# Nanobody variants against a Gloeocapsopsis zinc/iron-chelating domain-containing protein

Target, the Gloeocapsopsis zinc/iron-chelating domain-containing protein (possibly one domain of it): MATWHCVKQCGACCNLDPADRPDIEDYLSPAELELYFSMVGENGWCINYDRVTRECRIYPDRPRFCRVEPAIFQEMYSIFPEELNDFAIECCQQQISGVYGDRSLEMLRFEQATKD

Starting nanobody, numbered sequentially like the target: EVQLVESGGGLVQPGGSLRLSCAASGRTIRGYSLAWFRQAPGQEREFVAGISPSGGSTLYADSVRGRFTNSRDNSKNTLYLQMNSLRAEDTAVYYCAAMPIFSLRRVPSESGYNYWGQGTLVTVSS

Predicted starting complex, target first:
Amino acid sequence: MATWHCVKQCGACCNLDPADRPDIEDYLSPAELELYFSMVGENGWCINYDRVTRECRIYPDRPRFCRVEPAIFQEMYSIFPEELNDFAIECCQQQISGVYGDRSLEMLRFEQATKD
Amino acid sequence: EVQLVESGGGLVQPGGSLRLSCAASGRTIRGYSLAWFRQAPGQEREFVAGISPSGGSTLYADSVRGRFTNSRDNSKNTLYLQMNSLRAEDTAVYYCAAMPIFSLRRVPSESGYNYWGQGTLVTVSS
């Protein structure tokens, strides 16, 4: 059974390319939407993403839409807490595949980290 | 697990209409994009139509644009495909599929989908 974990130095969720998220207005308040677009940097990469360390510079203070938490996903995606684990894994796989590819090292590391 | 079951397939004359349904169970799919794919005998499975979790964004293959309408009812956990002006080349097994969230780049690619139905046959013949 797979268990979701945020894999260190993955970085997939820090690619905020708006072209991949035409629905983003449906999930974010006006204030959050403004914050989201202010964070989008070159080639879609978040301005807070450190390419050398491959970490988010503001990880402990990430906005709501960057967190995998039961209440947040229920509010944003209508996903019940008992469904969160599987949904989060699926979301991360989608994002890693889109950013790095299905056969990427990042995908392999994510899948190994979620096996328990 | 999400389980998807298609229905509404059948035999129809060219120029006719059919409405397909895809009922989901096991989990709410409100956070999932939904799509229709089809596979004719001897052909690769191809994208037909996709719809975002809210229903606010839709994407259609060029071959069906203007003839097919994709819609969803999240309160009933159901996806619909209204098919009008049917042609012989629309004959195929139609599959319902689900993936998290909506991505214009990923929605038309069958490799992005986590859950698939068993399919429903549509035959367009006189």

All structures and binding outcomes here are computed predictions, not measurements.

## Step 1: Asn114Asp

Binder Asn114, in CDR3, grazes target Glu90. Here is what Asn114Asp does: it sharply lowers predicted affinity. No reliable pose emerges, plausibly because the new carboxylate repels Glu90.

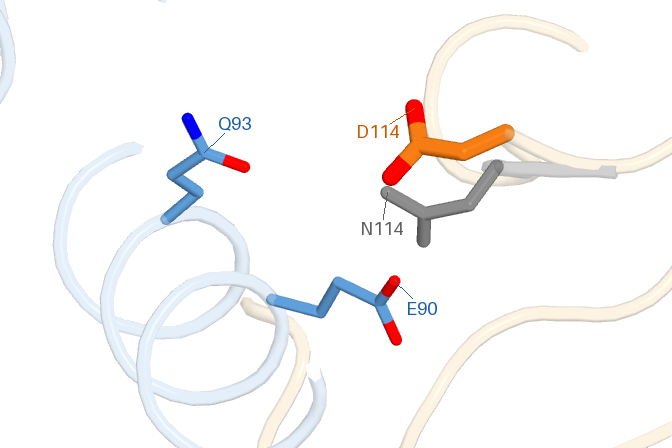
Asn114Asp overlaid on the parent's pose near target Glu90 and Gln93, with the old side chain gray, the new one orange and target residues blue. In every panel, a dashed line is a polar contact in that particular model; a bond that most other predictions lack is treated as absent in the text.

## Step 2: Ser57Asn

Binder Ser57, in CDR2, lightly contacts target Asp23. Applied to the parent sequence, Ser57Asn is predicted to favor binding. Asn57 rests against target Pro22 and Asp23, and binder Leu104 gains a main-chain hydrogen bond with target Asp20. The longer amide probably reaches this loop better than serine. The change is carried forward.

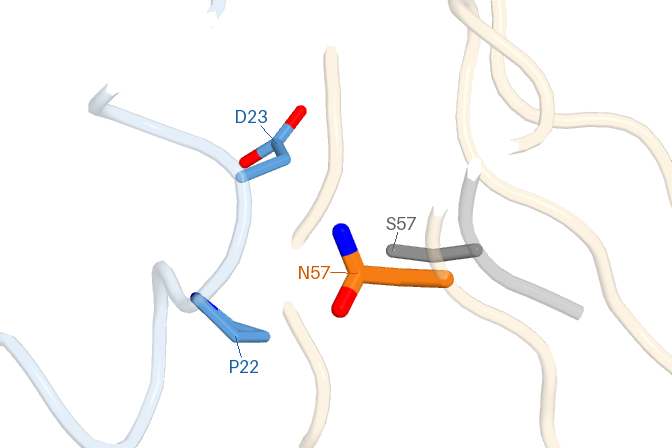
Ser57Asn beside target Pro22 and Asp23.

## Step 3: Tyr32Arg, Arg106Asn and Asn114Asp

In CDR1, binder Tyr32 lies against target Phe87 and hydrogen-bonds to Glu90. In CDR3, Arg106 hydrogen-bonds to target Gln94 and Ser97, and Asn114 contacts Glu90. Predicted binding with these changes worsens greatly. The model finds no dependable pose. Asn114Asp was damaging alone, so the other two cannot be judged.

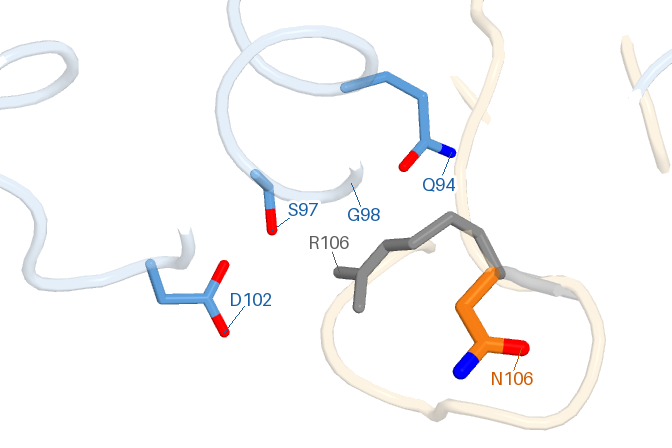
Arg106Asn overlaid on the parent's pose near target Gln94, Ser97, Gly98 and Asp102.

## Step 4: Ser54Lys, Ser103Asn and Gly112Ala

Binder Ser54 (CDR2) hydrogen-bonds to target Asp26, Ser103 (CDR3) to Asp20, and the Gly112 backbone (CDR3) to Gln94. Together, the changes raise predicted affinity. Lys54 bonds to the Asp26 backbone and lies along Asp26 and Tyr27. Ala112 keeps its backbone bond, Asn103 only skims target Asp20 and Gln95, and binder Leu104 and Arg105 each lose a hydrogen bond to Asp20. A long cationic side chain may suit this acidic surface, but no change is isolated. All three enter the parent sequence.

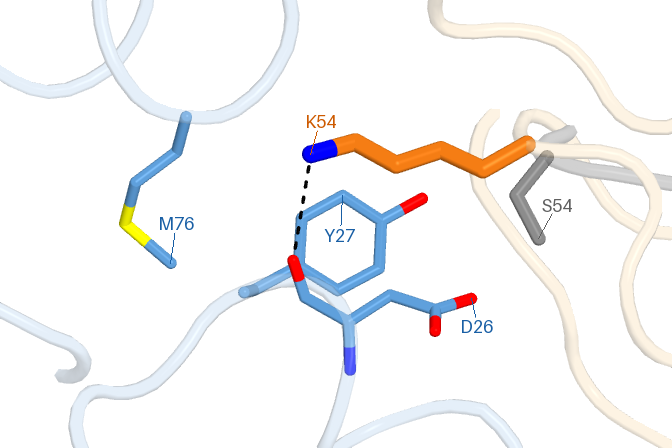
Ser54Lys with target Asp26, Tyr27 and Met76.

## Step 5: Pro53Glu and Arg106Lys

Binder Pro53, in CDR2, brushes target Asp23 and Tyr27, while Arg106 bonds to Gln94 and Ser97. Applied to the parent sequence, the pair strongly disfavors predicted binding. Glu53 hydrogen-bonds to Tyr27, but Lys106 holds no stable contact, and binder Gly31 loses its main-chain bond with target Tyr77. Lysine may be unable to replace arginine's branched hydrogen-bond donors, and Glu53 adds negative charge near Asp23.

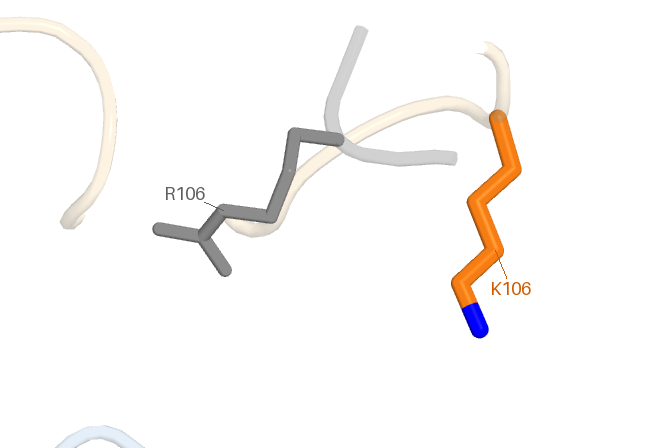
Arg106Lys, with the old binder overlaid on the new pose and no target residue near enough to draw.

## Step 6: Arg30Tyr

Binder Arg30, in CDR1, rests on target Ser78. Modelled binding with Arg30Tyr worsens substantially. Tyr30 also rests on Ser78, so the contacts do not explain the result. Losing a positive charge against an acidic target is one possibility.

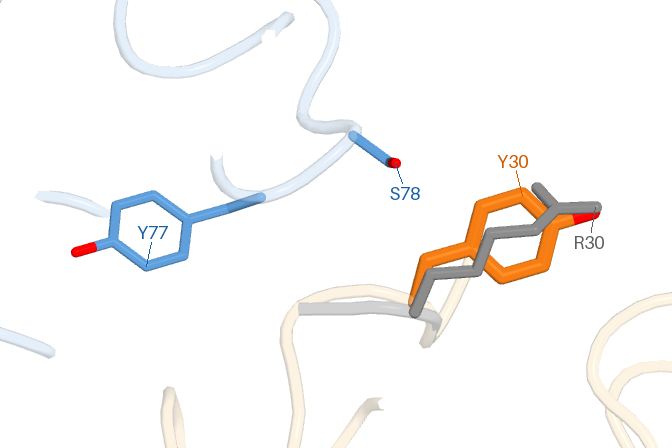
Arg30Tyr beside target Tyr77 and Ser78.

## Step 7: Gly31Ser and Lys54Ser

Binder Gly31, in CDR1, shares a main-chain hydrogen bond with target Tyr77, and Lys54 engages Asp26 and Tyr27. The effect of changing both is a steep fall in predicted affinity. The binder docks differently, with Ser31 contacting and bonding to Tyr27 and Ser54 just reaching target Pro22. Either crowding at position 31 or loss of the lysine could be responsible.

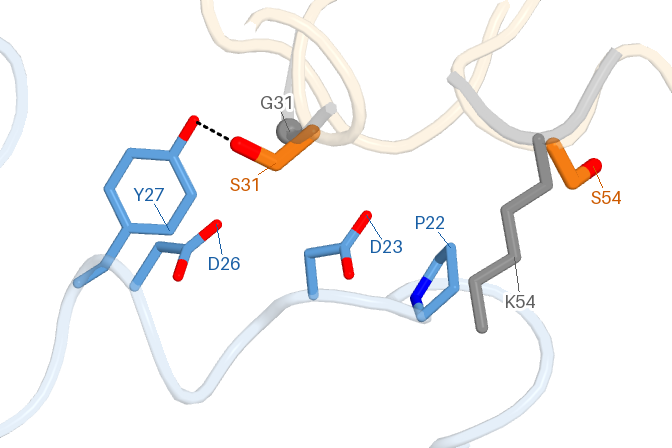
Gly31Ser and Lys54Ser near target Pro22, Asp23, Asp26 and Tyr27, with the old binder overlaid on the new pose.

## Step 8: Gly31Ser and Pro53Ala

Binder Gly31 bonds to the target Tyr77 backbone, and Pro53 grazes Asp23 and Tyr27. In the parent sequence, these changes are predicted to disfavor binding heavily. Ser31 bonds to the same backbone and presses on target Phe87, while Ala53 contacts much what proline did. Binder Asn57 and Phe102 leave Asp23, and Arg106 loses its bond to target Gln94. Added bulk at 31 or a more flexible CDR2 may unseat the binder.

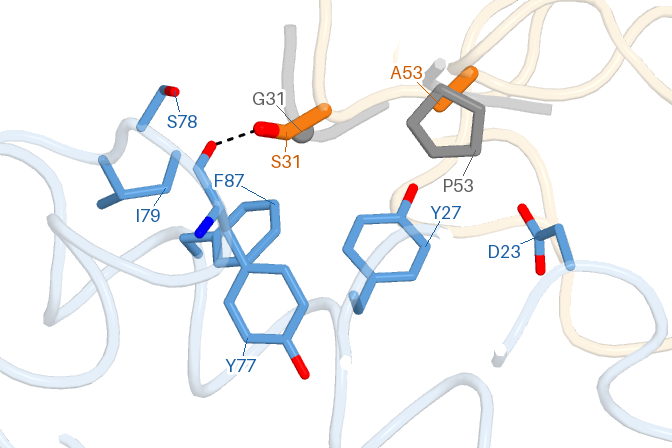
Gly31Ser and Pro53Ala among target Asp23, Tyr27, Tyr77, Ser78, Ile79 and Phe87.

## Step 9: Arg106Leu and Asn114Gly

Binder Arg106 bonds to target Gln94 and Ser97, and Asn114 lies against Glu90. Computed binding with both replaced worsens markedly. No convincing pose remains. Neither new residue can form side-chain hydrogen bonds, which probably suits this polar helix poorly.

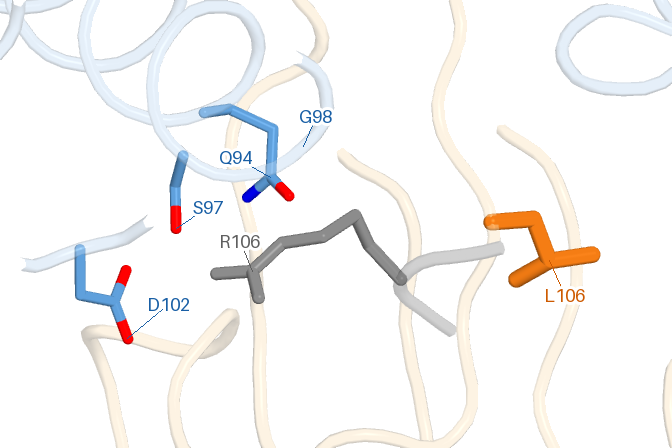
Arg106Leu overlaid on the parent's pose near target Gln94, Ser97, Gly98 and Asp102.

## Step 10: Arg27Tyr, Tyr32Lys and Phe102Arg

Binder Arg27 (CDR1) contacts target Glu83 and forms salt bridges with Asp86 and Glu90. Tyr32 engages target Phe87 and Glu90, and Phe102 (CDR3) covers Pro22 and Asp23. This combination greatly lowers predicted affinity. The pose becomes uncertain, perhaps because the salt bridges and two aromatic contacts are removed at once.

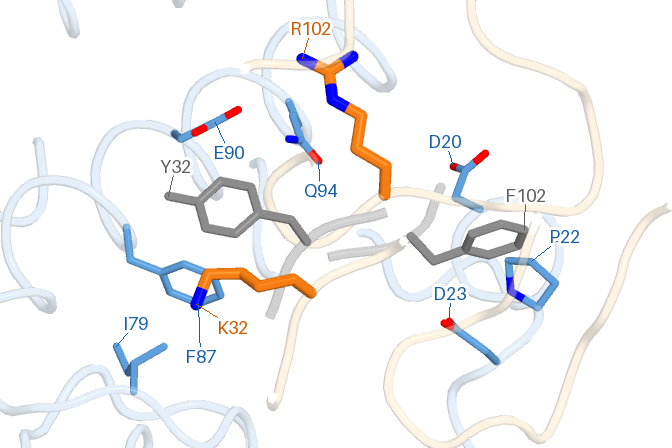
Phe102Arg and Tyr32Lys with target Asp20, Pro22, Asp23, Phe87 and Glu90.

## Step 11: Arg27Lys, Asn103Ser and Leu104Lys

Binder Arg27 pairs with target Asp86 and Glu90, and Asn103 skims Asp20 and Gln95. Leu104, in CDR3, contacts target Asp20 and Pro22 and bonds to the Asp20 backbone. Applied together, the changes strongly disfavor modelled binding. The pose shifts: Lys27 scarcely reaches the acids, Ser103 remains peripheral, and Lys104 moves to target Gly98. A new salt bridge from binder Arg30 to target Glu83 does not appear to compensate. Charge alone may be insufficient at 27, and Pro22 may prefer a nonpolar neighbor.

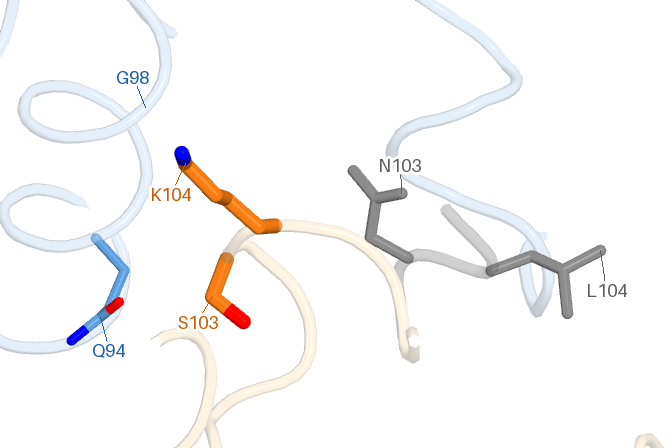
Leu104Lys and Asn103Ser near target Gln94 and Gly98, with the old binder overlaid on the new pose.

## Step 12: Ser52Arg, Asn103Arg and Arg105Asn

Binder Ser52 (CDR2) contacts target Asp23, and Asn103 lightly touches Asp20. Arg105 (CDR3) forms a salt bridge with Asp20 and bonds to the target Gly98 backbone. Predicted binding with this set worsens considerably. Arg52 still contacts Asp23, but Arg103 and Asn105 only brush Asp20, and binder Asn57 leaves the target loop. Neither new arginine forms a salt bridge, suggesting that placement matters more than net charge.

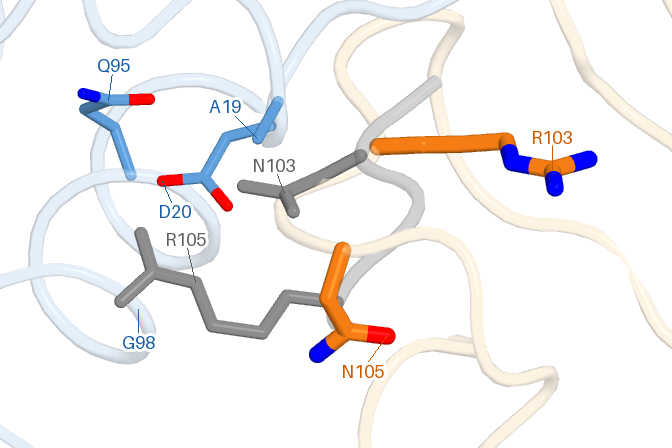
Arg105Asn and Asn103Arg with target Ala19, Asp20, Gln95 and Gly98.

## Step 13: Met99Leu, Asn103Tyr and Tyr115Asp

In CDR3, binder Met99 grazes target Gln94, Asn103 grazes Asp20 and Gln95, and Tyr115 both contacts and hydrogen-bonds to Glu90. Here is what the three changes do: they sharply reduce predicted affinity. No trustworthy pose is obtained. Asp115 may repel Glu90, echoing step 1, although it is not tested alone.

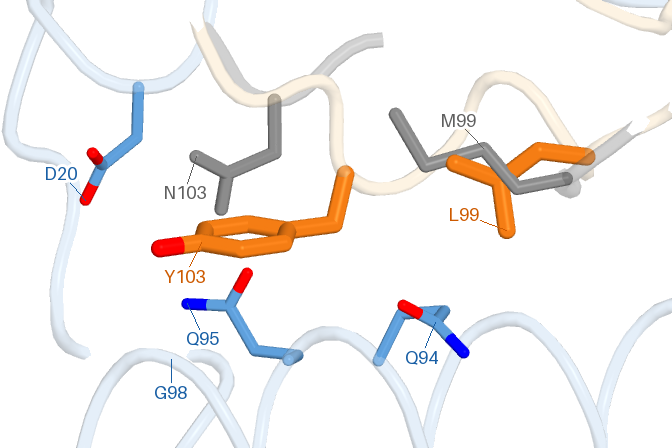
Asn103Tyr and Met99Leu near target Asp20, Gln94, Gln95 and Gly98.

## Step 14: Gly31Ala and Pro53Ser

Binder Gly31 bonds to the target Tyr77 backbone, and Pro53 sits lightly against Asp23 and Tyr27. Applied to the parent sequence, the pair is expected to disfavor binding severely. Ala31 meets target Ile79 and Phe87 but lacks the Tyr77 bond. Ser53 gains hydrogen bonds to Asp23 and Tyr27, while binder Lys54 and Arg106 lose theirs to target Asp26 and Gln94. Glycine and proline may matter mainly for loop shape.

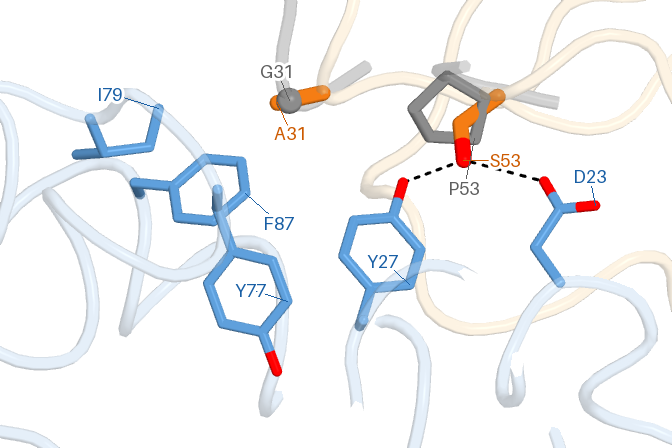
Gly31Ala and Pro53Ser among target Asp23, Tyr27, Tyr77, Ile79 and Phe87.

## Step 15: Asn114His

Binder Asn114 lies against target Glu90. Predicted binding with Asn114His holds roughly steady. His114 keeps that contact and hydrogen-bonds to target Gln93. Binder Ser111 gains a bond to target Asp102, while Ala112 loses its bond to Gln94. The position seems to tolerate another polar, non-acidic residue, but the parent sequence keeps Asn114.

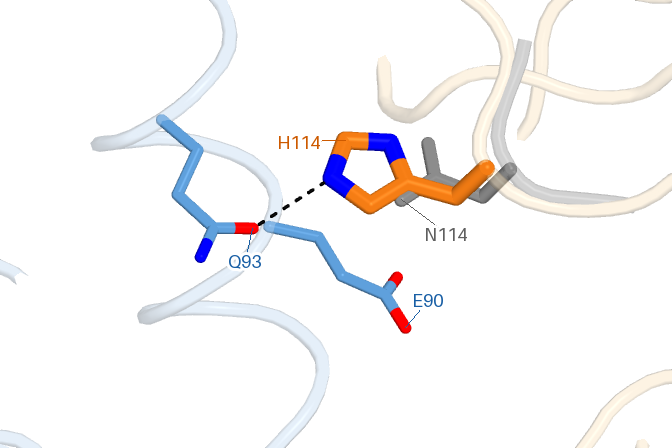
Asn114His beside target Glu90 and Gln93.

## Step 16: Ile101Leu and Ser109Val

In CDR3, binder Ile101 nestles against target Tyr77, Phe87 and Cys91, whereas Ser109 has no lasting target contact. These two changes raise predicted affinity. Leu101 touches the same three residues, and Val109 stays off the target. Binder Gly31 loses its Tyr77 bond, Ser52 leaves target Asp23, and Arg106 trades its hydrogen bond to target Ser97 for packing. The contacts do not explain the gain, though leucine may fit the hydrophobic patch better or valine may steady the loop. Both are carried forward.

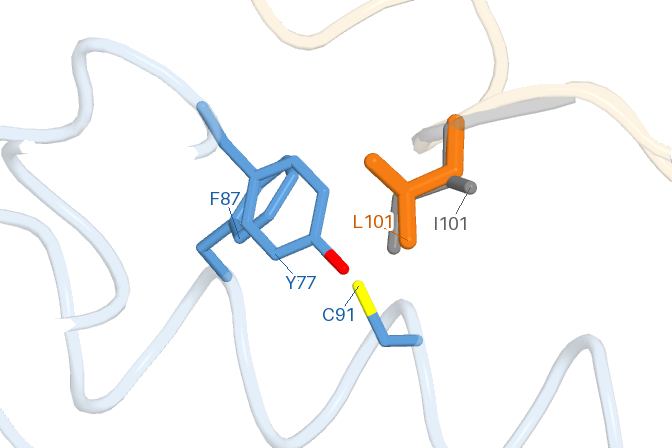
Ile101Leu against target Tyr77, Phe87 and Cys91.

## Step 17: Tyr32Val, Asn114Gln and Tyr115Arg

Binder Tyr32 and Tyr115 both hydrogen-bond to target Glu90, which Asn114 also contacts, and Tyr32 lies on Phe87. Applied to the parent sequence, these changes strongly disfavor computed binding. Val32 and Arg115 make no persistent contact, and Gln114 hardly reaches Glu90. Losing both tyrosines probably leaves that acid poorly held, despite the added positive charge.

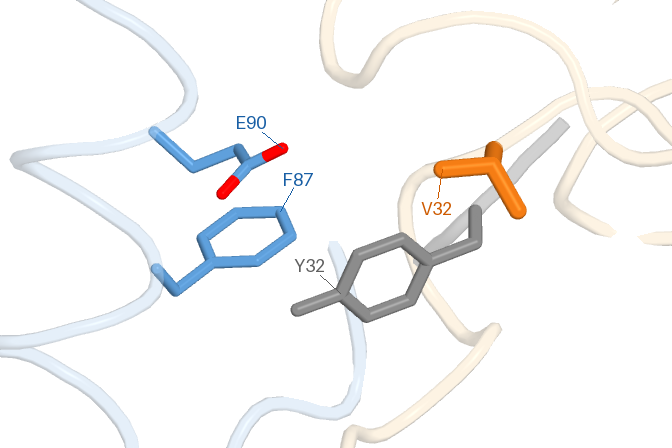
Tyr32Val near target Phe87 and Glu90.

## Step 18: Leu104Pro and Ala112Ser

Binder Leu104 contacts target Asp20 and Pro22 and bonds to the Asp20 backbone, while the Ala112 backbone bonds to Gln94. Modelled binding with this pair is essentially unchanged. Pro104 keeps the packing without the hydrogen bond, and Ser112 retains the Gln94 bond. Binder Arg106 gains a salt bridge with target Asp102, while Asn57 leaves Pro22 and Asp23. Gains and losses may cancel, and neither change is kept.

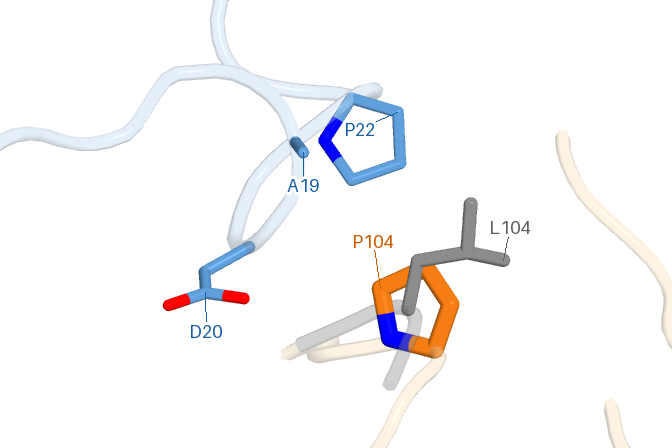
Leu104Pro with target Ala19, Asp20 and Pro22.

## Final design

The best design comes from step 16 and carries Ser54Lys, Ser57Asn, Ile101Leu, Ser103Asn, Ser109Val and Gly112Ala. Its interface is modelled with confidence, and its predicted binding is far better than that of the starting nanobody.

Final sequence: EVQLVESGGGLVQPGGSLRLSCAASGRTIRGYSLAWFRQAPGQEREFVAGISPKGGNTLYADSVRGRFTNSRDNSKNTLYLQMNSLRAEDTAVYYCAAMPLFNLRRVPVESAYNYWGQGTLVTVSS

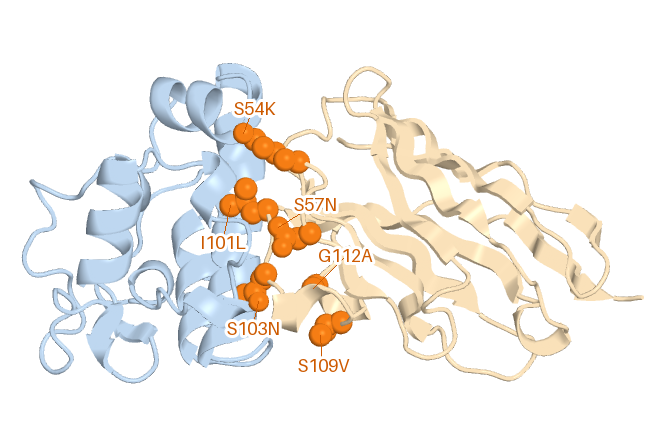
The final complex, with the target pale blue, the binder pale orange and side chains that differ from the start as orange spheres.

## What the target wants from a binder

The predictions favor a nonpolar center surrounded by well-placed basic and hydrogen-bonding residues. Binder Pro100 and Leu101 cover the target patch formed by Tyr77, Phe87 and Cys91, while Phe102 and Leu104 cover target Pro22. Target Glu90 is held by the hydroxyls of binder Tyr32 and Tyr115 and a salt bridge from Arg27, with Asn or His acceptable at 114. Binder Arg105 pairs with target Asp20, Arg106 engages Gln94 and Ser97, and Lys54 and Asn57 reach the target stretch from Pro22 to Tyr27.

The predictions argue against an acid at binder position 114 and tyrosine in place of Arg30, each tested alone. From combined changes only, they also argue against replacing Gly31, Pro53, either tyrosine at Glu90, or the arginines at 27, 105 and 106, even with lysine at 27 or 106.